A protein surface that mixes charged side chains with small nonpolar patches asks two things of a binder: cover the patches, and offer the charges partners that repay the loss of water. Riboflavin kinase from Pyrobaculum calidifontis posed this problem at a site spread over helices, strands and loops. The binder was a 64-residue miniprotein that met it with two helices.

Target sequence: MTELYCERKTLADLIAFASVEGLPVGEAAKRLCMSRQGAYKAVKALREAGYLSEGPVIKLTQKGRDALSIVLRNLLRYFDIASIKLVGRVVTGLGEGAFYMSLEGYRRAIERELGFTPYPGTLNIKLEPQSLAHRRYLDGLPGIHIPGFTNGMRTYGAVKAFRARLADVEGAVVMPERTHHPVDVIEFIAPVRVRDVLGLKDGDRVELEVYL

Starting binder sequence: MAEGMTPEEREEEVRRLNVELNWLWADYPWELDLRGVKDPEEKERLYAEYKRKKKAAIRRLREL

Here is the predicted structure of the unmutated complex.
């Protein structure tokens, strides 16, 4: 991380090549106004440093994605963008939130990391189209890490969290760190049953403030 | 209770503390890399400092 910031050309190249992920190096060079030789040299350097994977097309490694997440956060801090607003409607899930939020491993980690013991359940919110662009910021940001754990023979994965507020209810948005899920449904946890406290029913429109 | 604070002042402090909590977790791995920390005891001291700051922010939020 420190080395990347000391190598400003390398950082600039990483950002540029992220914009052409999925392209072969020759096509990426054209898009970036680079010579082919310059592009191959830059890509080779980024691969040797572990920011790009090997292969026929430009693809970032997890190390590369983590580096960009730090850049994104630094830019958000520079512009004083502390939160996003997500608008959606309350929906009923399959009950999986209640199961996961009842697990002792998650409950203890959430209390430690987020400062509250969650009600065993989630409020599921299906986002309106305009909120989907802002929702994608959460994919690119590190958030608060809730570690996974093993319970006997079963392993439960890590969770990424962002502190959030819905009306006067403090809580958090939670998402799997490694498991893809529908981008248009988010899960909000809190120390209370949010539906009861706020009188919410399926279909009700809500506005969630998520801290970045 | 939020002693001597207007509702607007309380709201701003709540936002600040929430942002601080998100950034503390993200900044901790950066601090380890920046300082080149390899000694397990030094890592533990830095982690203890991170935990202390986190607990203080959480405590302050509970008071608001």
């Amino acid at each position: 991380m420190t080395e990347l910031y000391c190598e400003r050309k390398t950082l600039a190249d990483l950002i540029a090549f992220a914009s052409v992920e999925g392209l072969p190096v020759g096509e990426a060079a054209k898009r970036l106004c680079m010579s082919r030789q310059g592009a191959y040299k830059a890509v080779k350097a980024l691969r040797e440093a572990g920011y790009l994977s090997e292969g026929p097309v430009i693809k970032l490694t997890q190390k590369g994605r983590d580096a960009l997440s730090i850049v994104l956060r630094n830019l958000l801090r520079y512009f004083d963008i502390a939160s996003i607003k997500l608008v959606g409607r309350v929906v009923t899930g399959l009950g999986e939130g209640a199961f996961y939020m009842s697990l002792e491993g998650y409950r203890r980690a959430i209390e430690r990391e987020l400062g509250f013991t969650p009600y065993p359940g989630t409020l599921n919110i299906k986002l309106e189209p305009q909120s989907l662009a802002h929702r994608r910021y959460l994919d690119g940001l590190p958030g608060i890490h809730i570690p996974g754990f093993t319970n006997g023979m079963r392993t439960y994965g890590a969770v990424k969290a962002f502190r959030a507020r819905l009306a006067d209810v403090e809580g958090a948005v939670v998402m799997p760190e490694r498991t893809h899920h529908p981008v248009d449904v988010i899960e909000f946890i809190a120390p209370v049953r949010v539906r009861d406290v706020l009188g919410l029913k399926d279909g009700d429109r809500v506005e969630l403030e998520v801290y970045l | 209770m939020a002693e001597g604070m207007t509702p607007e002042e309380r709201e701003e402090e709540v936002r600040r503390l929430n942002v601080e909590l998100n950034w503390l977790w993200a900044d901790y791995p950066w601090e380890l890399d920046l300082r080149g920390v390899k000694d397990p005891e030094e890592k533990e001291r830095l982690y203890a400092e991170y935990k202390r700051k986190k607990k203080a922010a959480i405590r302050r939020l509970r008071e608001l």

All structures were computed rather than measured, and every effect on binding was a call drawn from how a structure prediction model scored the interface. Each round made replacements in the parent, the best binder up to that point, and was judged against it.

## Round 1: N22W

N22W, in the binder's first helix, reduced predicted binding. The asparagine had rested against target I144, Y211 and L212 and hydrogen-bonded to the backbone of Y211. With tryptophan, the binder could not be placed reliably. A large ring probably fitted poorly where a small amide had reached the backbone, and N22 stayed.

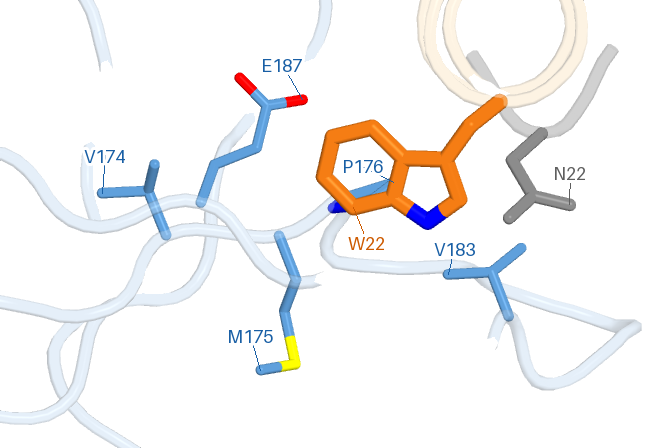
N22W near target V174, M175 and P176, with the old binder laid onto the new pose, the old side chain gray, the new one orange and target residues blue. In every panel, a dashed line is a polar contact in that particular model; the text counts only contacts that most of the models share.

## Round 2: N18W and I58H

With N18W in the first helix and I58H in the second, predicted binding was essentially unchanged. Binder W18 gave up hydrogen bonds to target R163 and E170 but spread across L114, I144, R163 and Y211. Position 58 moved from target G115 to E113 as the binder shifted. Broader packing may have offset the lost polar contacts. Neither replacement was kept.

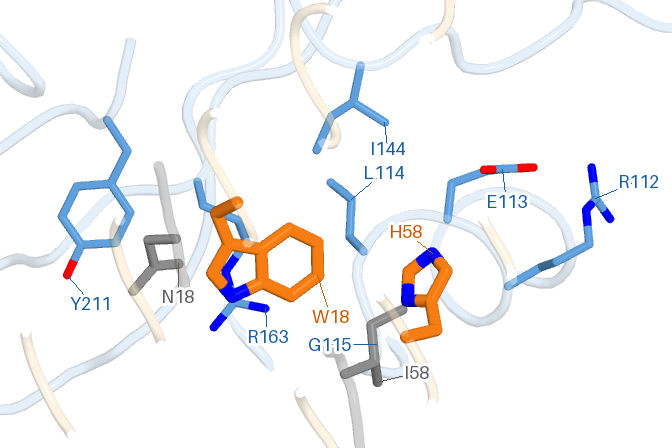
N18W and I58H with target E113, L114, G115, I144, R163 and Y211.

## Round 3: D27Y and R62S

The pair D27Y and R62S scored about level with the parent. Binder D27 had formed salt bridges with target R73 and R77, while binder R62 had paired with target E111 and bonded to the G115 backbone. Neither new residue found a lasting partner. The binder shifted, however, and its Y28 reached target P142 and the backbones of G143 and H145, which may have compensated. The parent was retained.

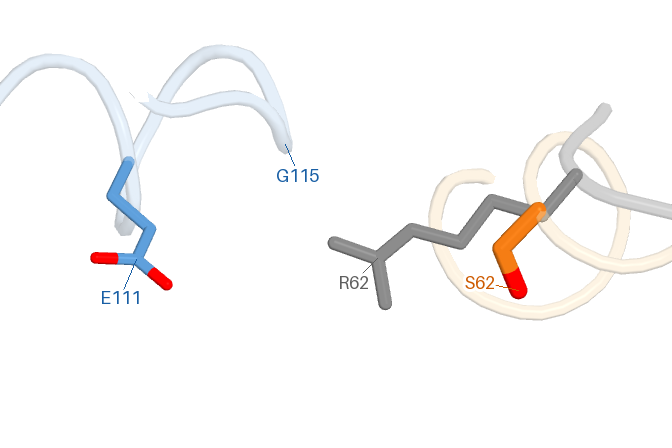
R62S with target E111 and G115.

## Round 4: W25G

W25G left predicted affinity about where it was. The first-helix tryptophan had lain against target I144 and H145, whereas glycine only grazed G143 and I144. Small adjustments, including a hydrogen bond from binder N22 to the backbone of target L212, may have covered the loss. The ring appeared dispensable here, but removing it gained nothing, so it stayed.

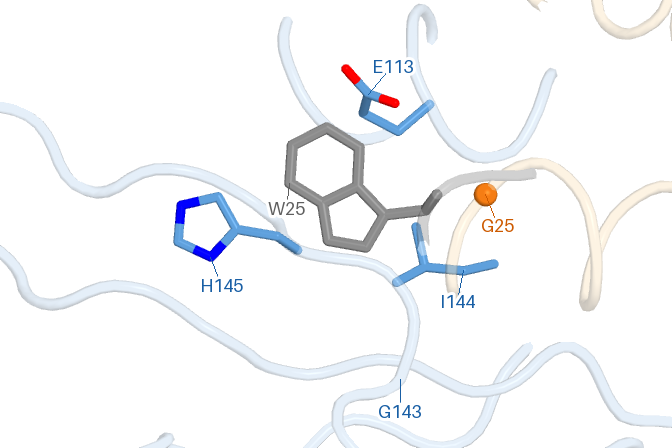
W25G with target G143, I144 and H145.

## Round 5: L21W

The replacement L21W was inferior by the score and was dropped. Leucine had leaned from the first helix onto target R163, whose long side chain offers nonpolar surface as well as charge. The variant gave no dependable binding geometry, so crowding by the larger ring was only a plausible explanation.

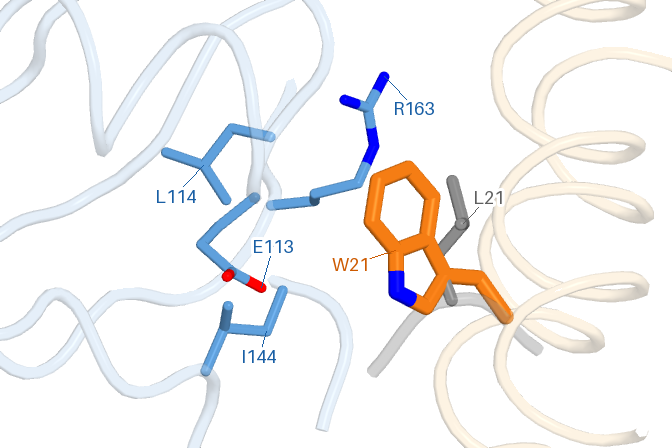
L21W with target L114, I144 and R163.

## Round 6: N18W

Made alone, N18W was expected to hurt binding, and it was not kept. The asparagine had hydrogen-bonded to target R163 and E170 and touched Y211, while the variant's placement was uncertain. The same replacement had been neutral alongside I58H, which suggested that tolerance of the ring depended on the rest of the binder.

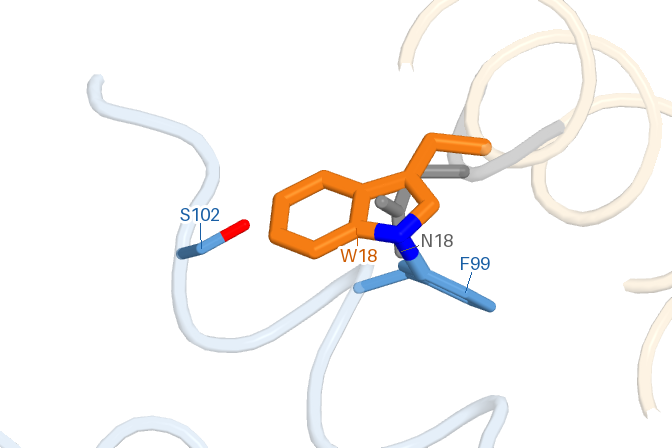
N18W near target F99 and S102, with the old binder laid onto the new pose.

## Round 7: K54Y

K54Y, in the second helix, decreased predicted affinity. Lysine had made a salt bridge with target E113, and with tyrosine the model did not settle on a docked arrangement. Either the missing charge or the rigid ring could have been responsible. The parent stood.

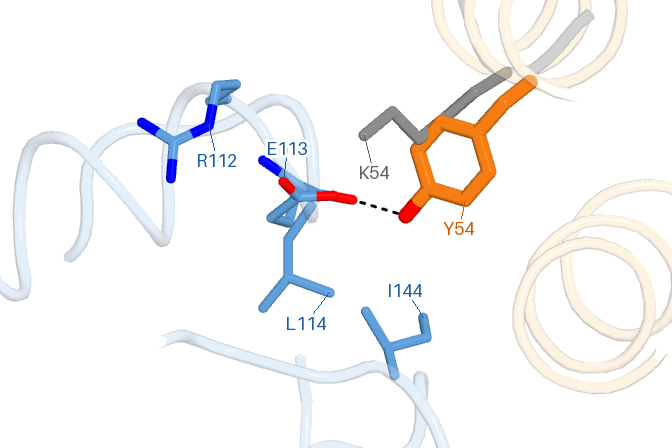
K54Y with target R112, E113 and L114.

## Round 8: N22G and K54E

Together, N22G and K54E reduced predicted binding and were discarded. Glycine removed the amide that had bonded to the backbone of target Y211, and glutamate put a negative charge where lysine had paired with target E113. Both were plausible liabilities, but the modelled complex was unreliable and their effects could not be separated.

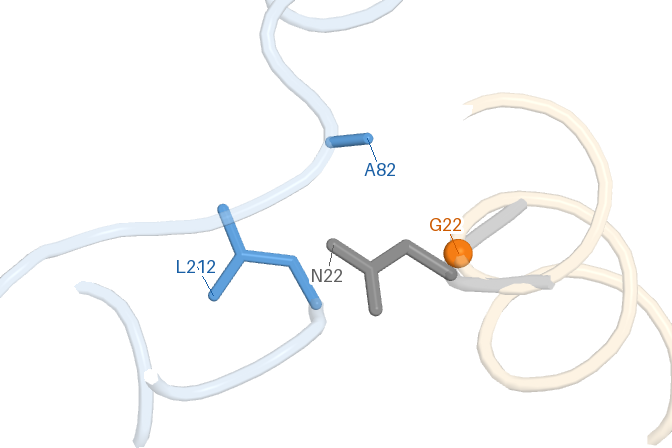
N22G near target A82 and L212, with the old binder laid onto the new pose.

## Round 9: I58V

I58V made no clear difference to predicted binding. The shorter second-helix side chain still met target G115 and also touched L114, so either branched nonpolar residue seemed adequate here. Elsewhere, binder R15 gained a hydrogen bond to target S83, and binder N18 lost its bond to target E170. I58 remained.

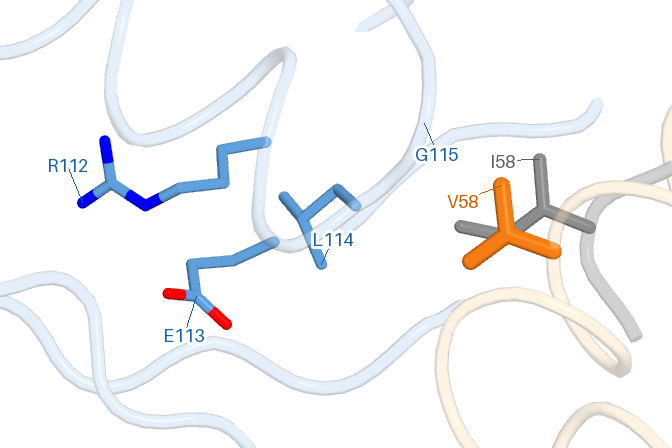
I58V with target L114 and G115.

## Round 10: K54Q

K54Q improved predicted binding and gave the new parent. In place of the lysine's salt bridge, glutamine hydrogen-bonded to both the side chain and the backbone of target E113. Binder K51, about a helical turn away, took over the salt bridge, although it also approached the positive target R112. The gain may have come from engaging E113 more fully. Position 54 evidently did not need a charge, which made shape a likelier explanation for the earlier tyrosine result.

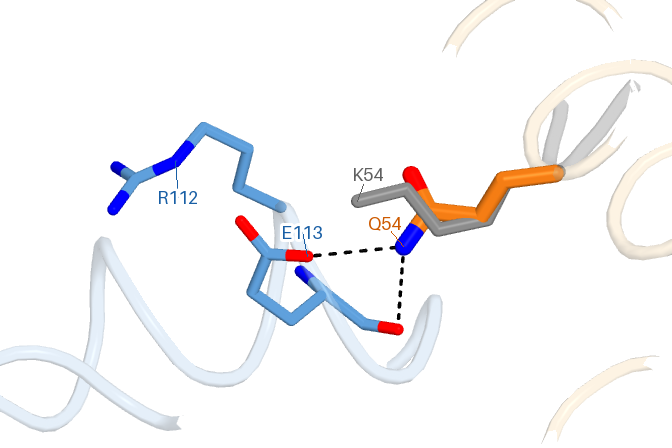
K54Q with target R112 and E113.

## Round 11: W23Y and Q54R

Combining W23Y with Q54R probably reduced predicted binding. Binder W23 had lain against target R73 and R77, and the smaller tyrosine reached only R77. Binder R54 formed a salt bridge with target E113 and bonded to the R112 backbone, but brought its charge close to that of R112. Lost packing or repulsion could each have contributed, and neither replacement went forward.

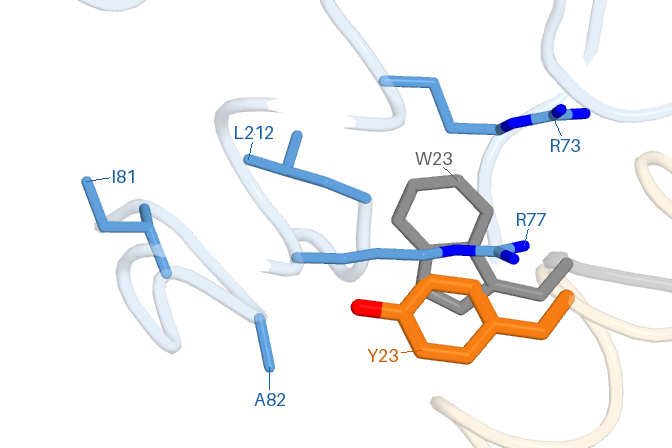
W23Y with target R73, R77 and L212.

## Round 12: W30F

W30F was probably inferior by the score. In the current parent, this first-helix tryptophan spanned target D66, S69, I70 and P142. Phenylalanine touched D66, A67 and I70 on the target helix but no longer reached the loop at P142. Binder L21 and N22 also lost contacts with target R163, so any cost may not have been local. W30 stayed.

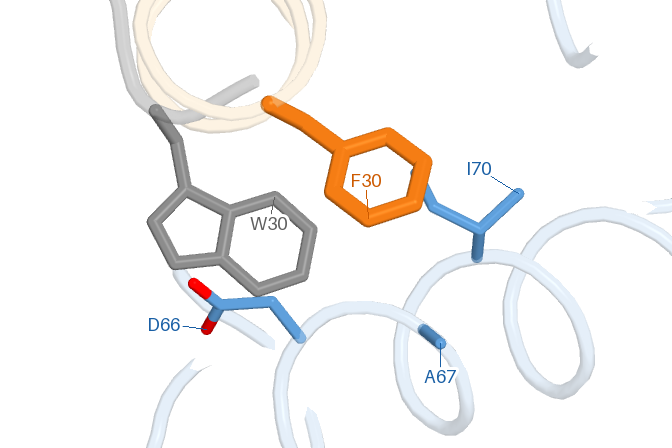
W30F with target D66, A67 and I70, with the old binder laid onto the new pose.

## Round 13: W30K

After W30K, predicted binding was about the same, and the parent was kept. Of the tryptophan's partners, lysine held only target I70, and it sat near the like-charged R73. Binder L21 and N22 again lost contacts with target R163. An aromatic ring thus seemed unnecessary, but the contacts did not explain why lysine fared better than phenylalanine.

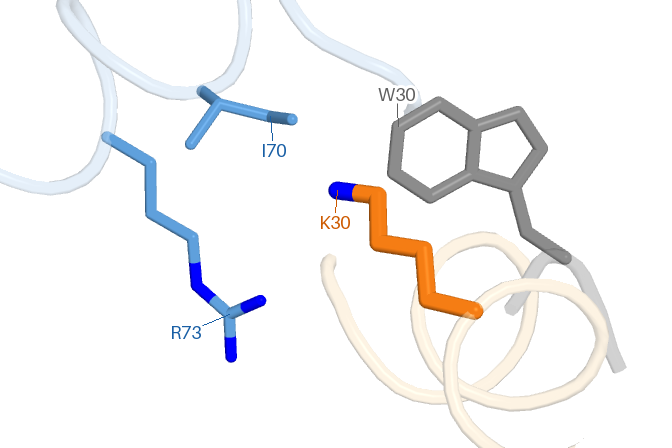
W30K with target I70 and R73, with the old binder laid onto the new pose.

## Round 14: N18Q

With N18Q, predicted affinity decreased. Glutamine offered the same amide that had bonded to target R163 and E170, on a chain one methylene longer, yet no trustworthy placement emerged. In this parent, reach apparently mattered as well as the chemical group. The replacement was dropped.

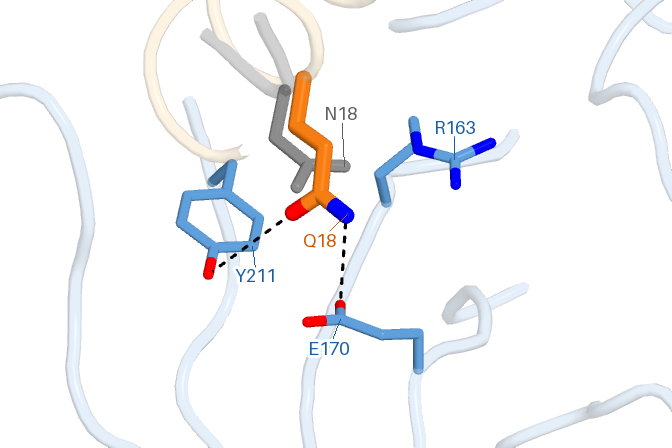
N18Q with target R163, E170 and Y211.

## Round 15: A57V

A57V was neutral by the score and was not carried forward. Neither alanine nor valine at this second-helix position engaged the target consistently, so the added nonpolar bulk presumably had no target surface to cover. Contacts rearranged elsewhere without a net benefit.

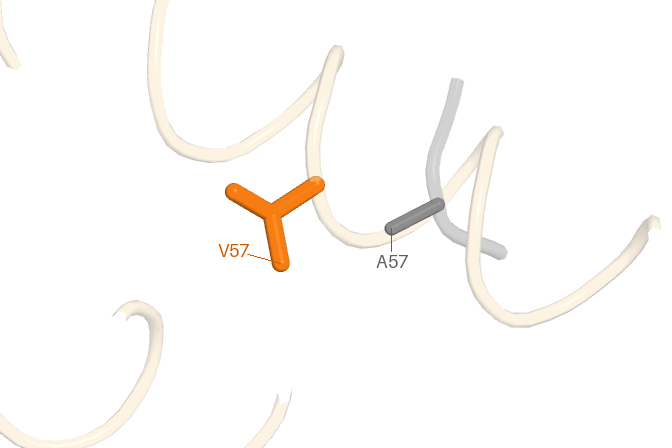
A57V, with no target residue close enough to be drawn.

## Round 16: N18Y

N18Y sharply reduced predicted binding and was rejected. The amide that had bonded to target R163 and E170 was gone, and the binder's position became uncertain. Tyrosine can form hydrogen bonds too, but its hydroxyl lies at the far end of a rigid ring and probably could not reproduce the asparagine's geometry.

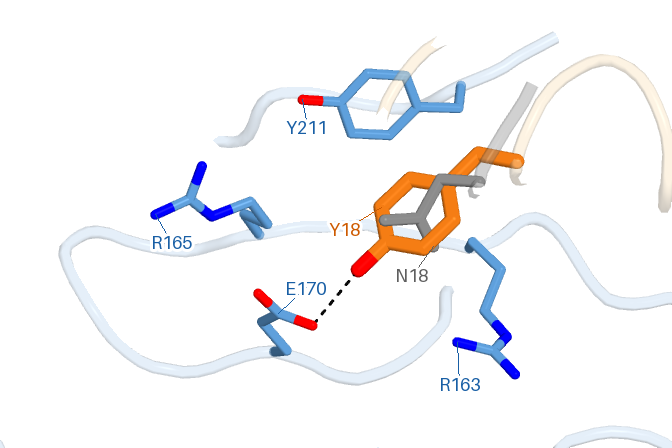
N18Y with target R163, R165, E170 and Y211.

## Round 17: P29L

P29L was superior by the score and joined K54Q in the parent. Neither proline nor leucine made a persistent target contact. Elsewhere, binder W23 exchanged target R77 for the nonpolar L141, and binder R15 came against target A82. Proline lacks the backbone NH used in helical hydrogen bonds, so its removal may have let the first helix seat more favorably, though direct contacts did not explain the gain.

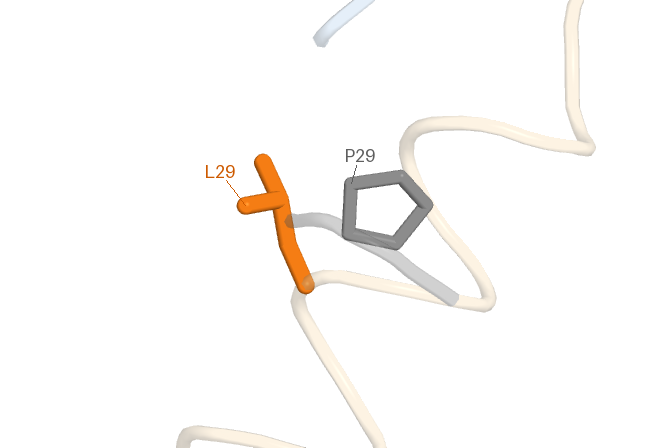
P29L, with the old binder laid onto the new pose and no target residue close enough to be drawn.

## Round 18: N18W

On the parent carrying K54Q and P29L, N18W left predicted binding roughly unchanged. The asparagine here hydrogen-bonded only to target R163. Tryptophan gave up that bond and lay across R163, A164, E170 and Y211. Compared with round 6, there may have been less polar bonding to lose and more room for the ring. N18 was retained.

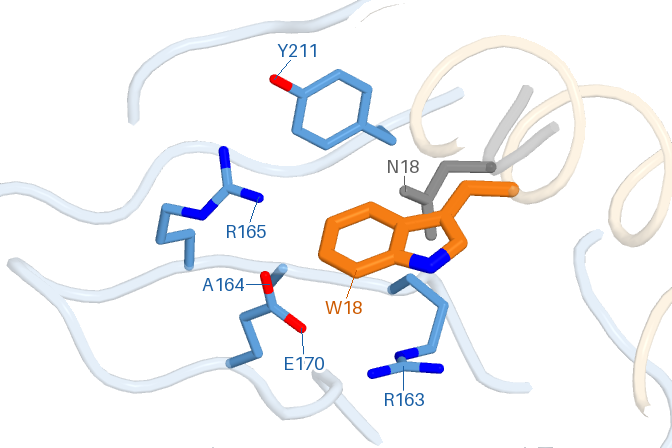
N18W with target R163, A164, E170 and Y211.

## Round 19: W30I and D33E

W30I and D33E, both in the first helix, greatly increased predicted affinity and were kept. Binder W30 had touched target M1 and I70, and isoleucine now sat against D66 and I70. Binder D33 had lacked a regular partner, while E33 came near target D66, normally an unfavorable meeting of like charges. Farther along, binder V19 gained contact with target Y211 and L212. A closer fit of the helix was one possible reason, but the contacts did not account for so large a gain, and neither replacement was tested alone.

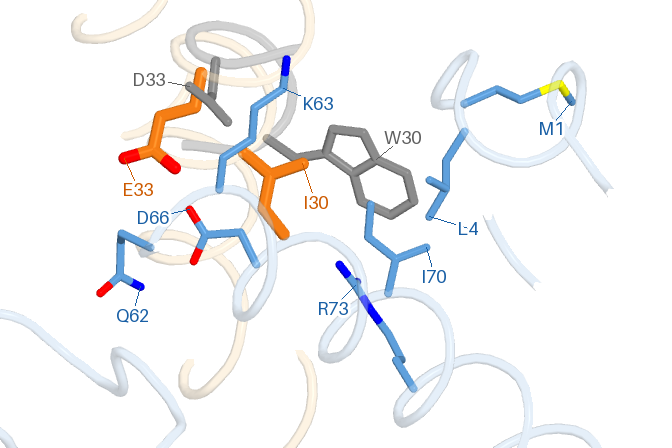
W30I and D33E with target M1, K63, D66, I70 and R73.

## The resulting binder

The best design came from round 19. It carried P29L, W30I, D33E and K54Q, was far superior to the start by the score, and had a confidently predicted interface.

Final binder sequence: MAEGMTPEEREEEVRRLNVELNWLWADYLIELELRGVKDPEEKERLYAEYKRKQKAAIRRLREL

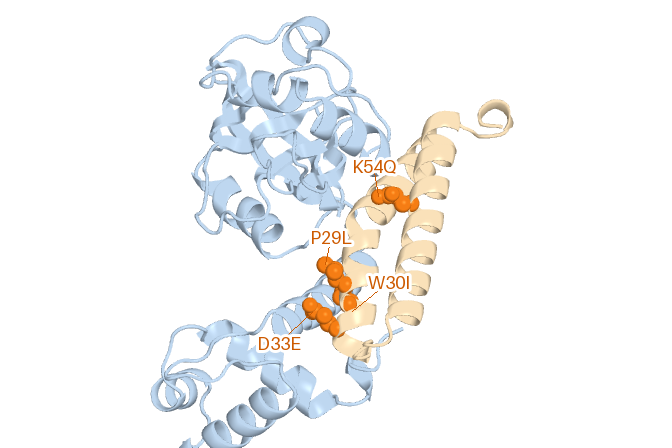
The whole final complex, with the target pale blue, the binder pale orange and side chains that differ from the start as orange spheres.

The predictions favored a first helix with compact side chains at the center of the site. Binder N18 hydrogen-bonded to target R163, binder N22 bonded to the backbones of target R163 and Y211, and binder V19 and L21 supplied nonpolar packing beside them. Binder W23 covered target R73, L141 and L212. Binder W25, A26 and finally L29 met the target loop at P142, although the W25 ring had been dispensable in the starting design. Leucine was preferred to proline at binder position 29, and I30 with E33 was favored as a pair.

On the second helix, the predictions favored glutamine at 54 for hydrogen bonding to target E113, with binder K51 supplying the opposite charge, and accepted isoleucine or valine at 58 against target L114 and G115. Binder E11, D27 and R62 formed salt bridges with target R165, R73 and E111, respectively, though the last two binder residues had been replaced together without a clear predicted cost.

The main thing to avoid, by these predictions, was added bulk at the central positions: tryptophan at binder 21 or 22, and glutamine or tyrosine at 18, where tryptophan was at best neutral. Tyrosine at 54 was also disfavored. At binder positions 18, 22 and 54, no larger ring outscored a well-placed amide.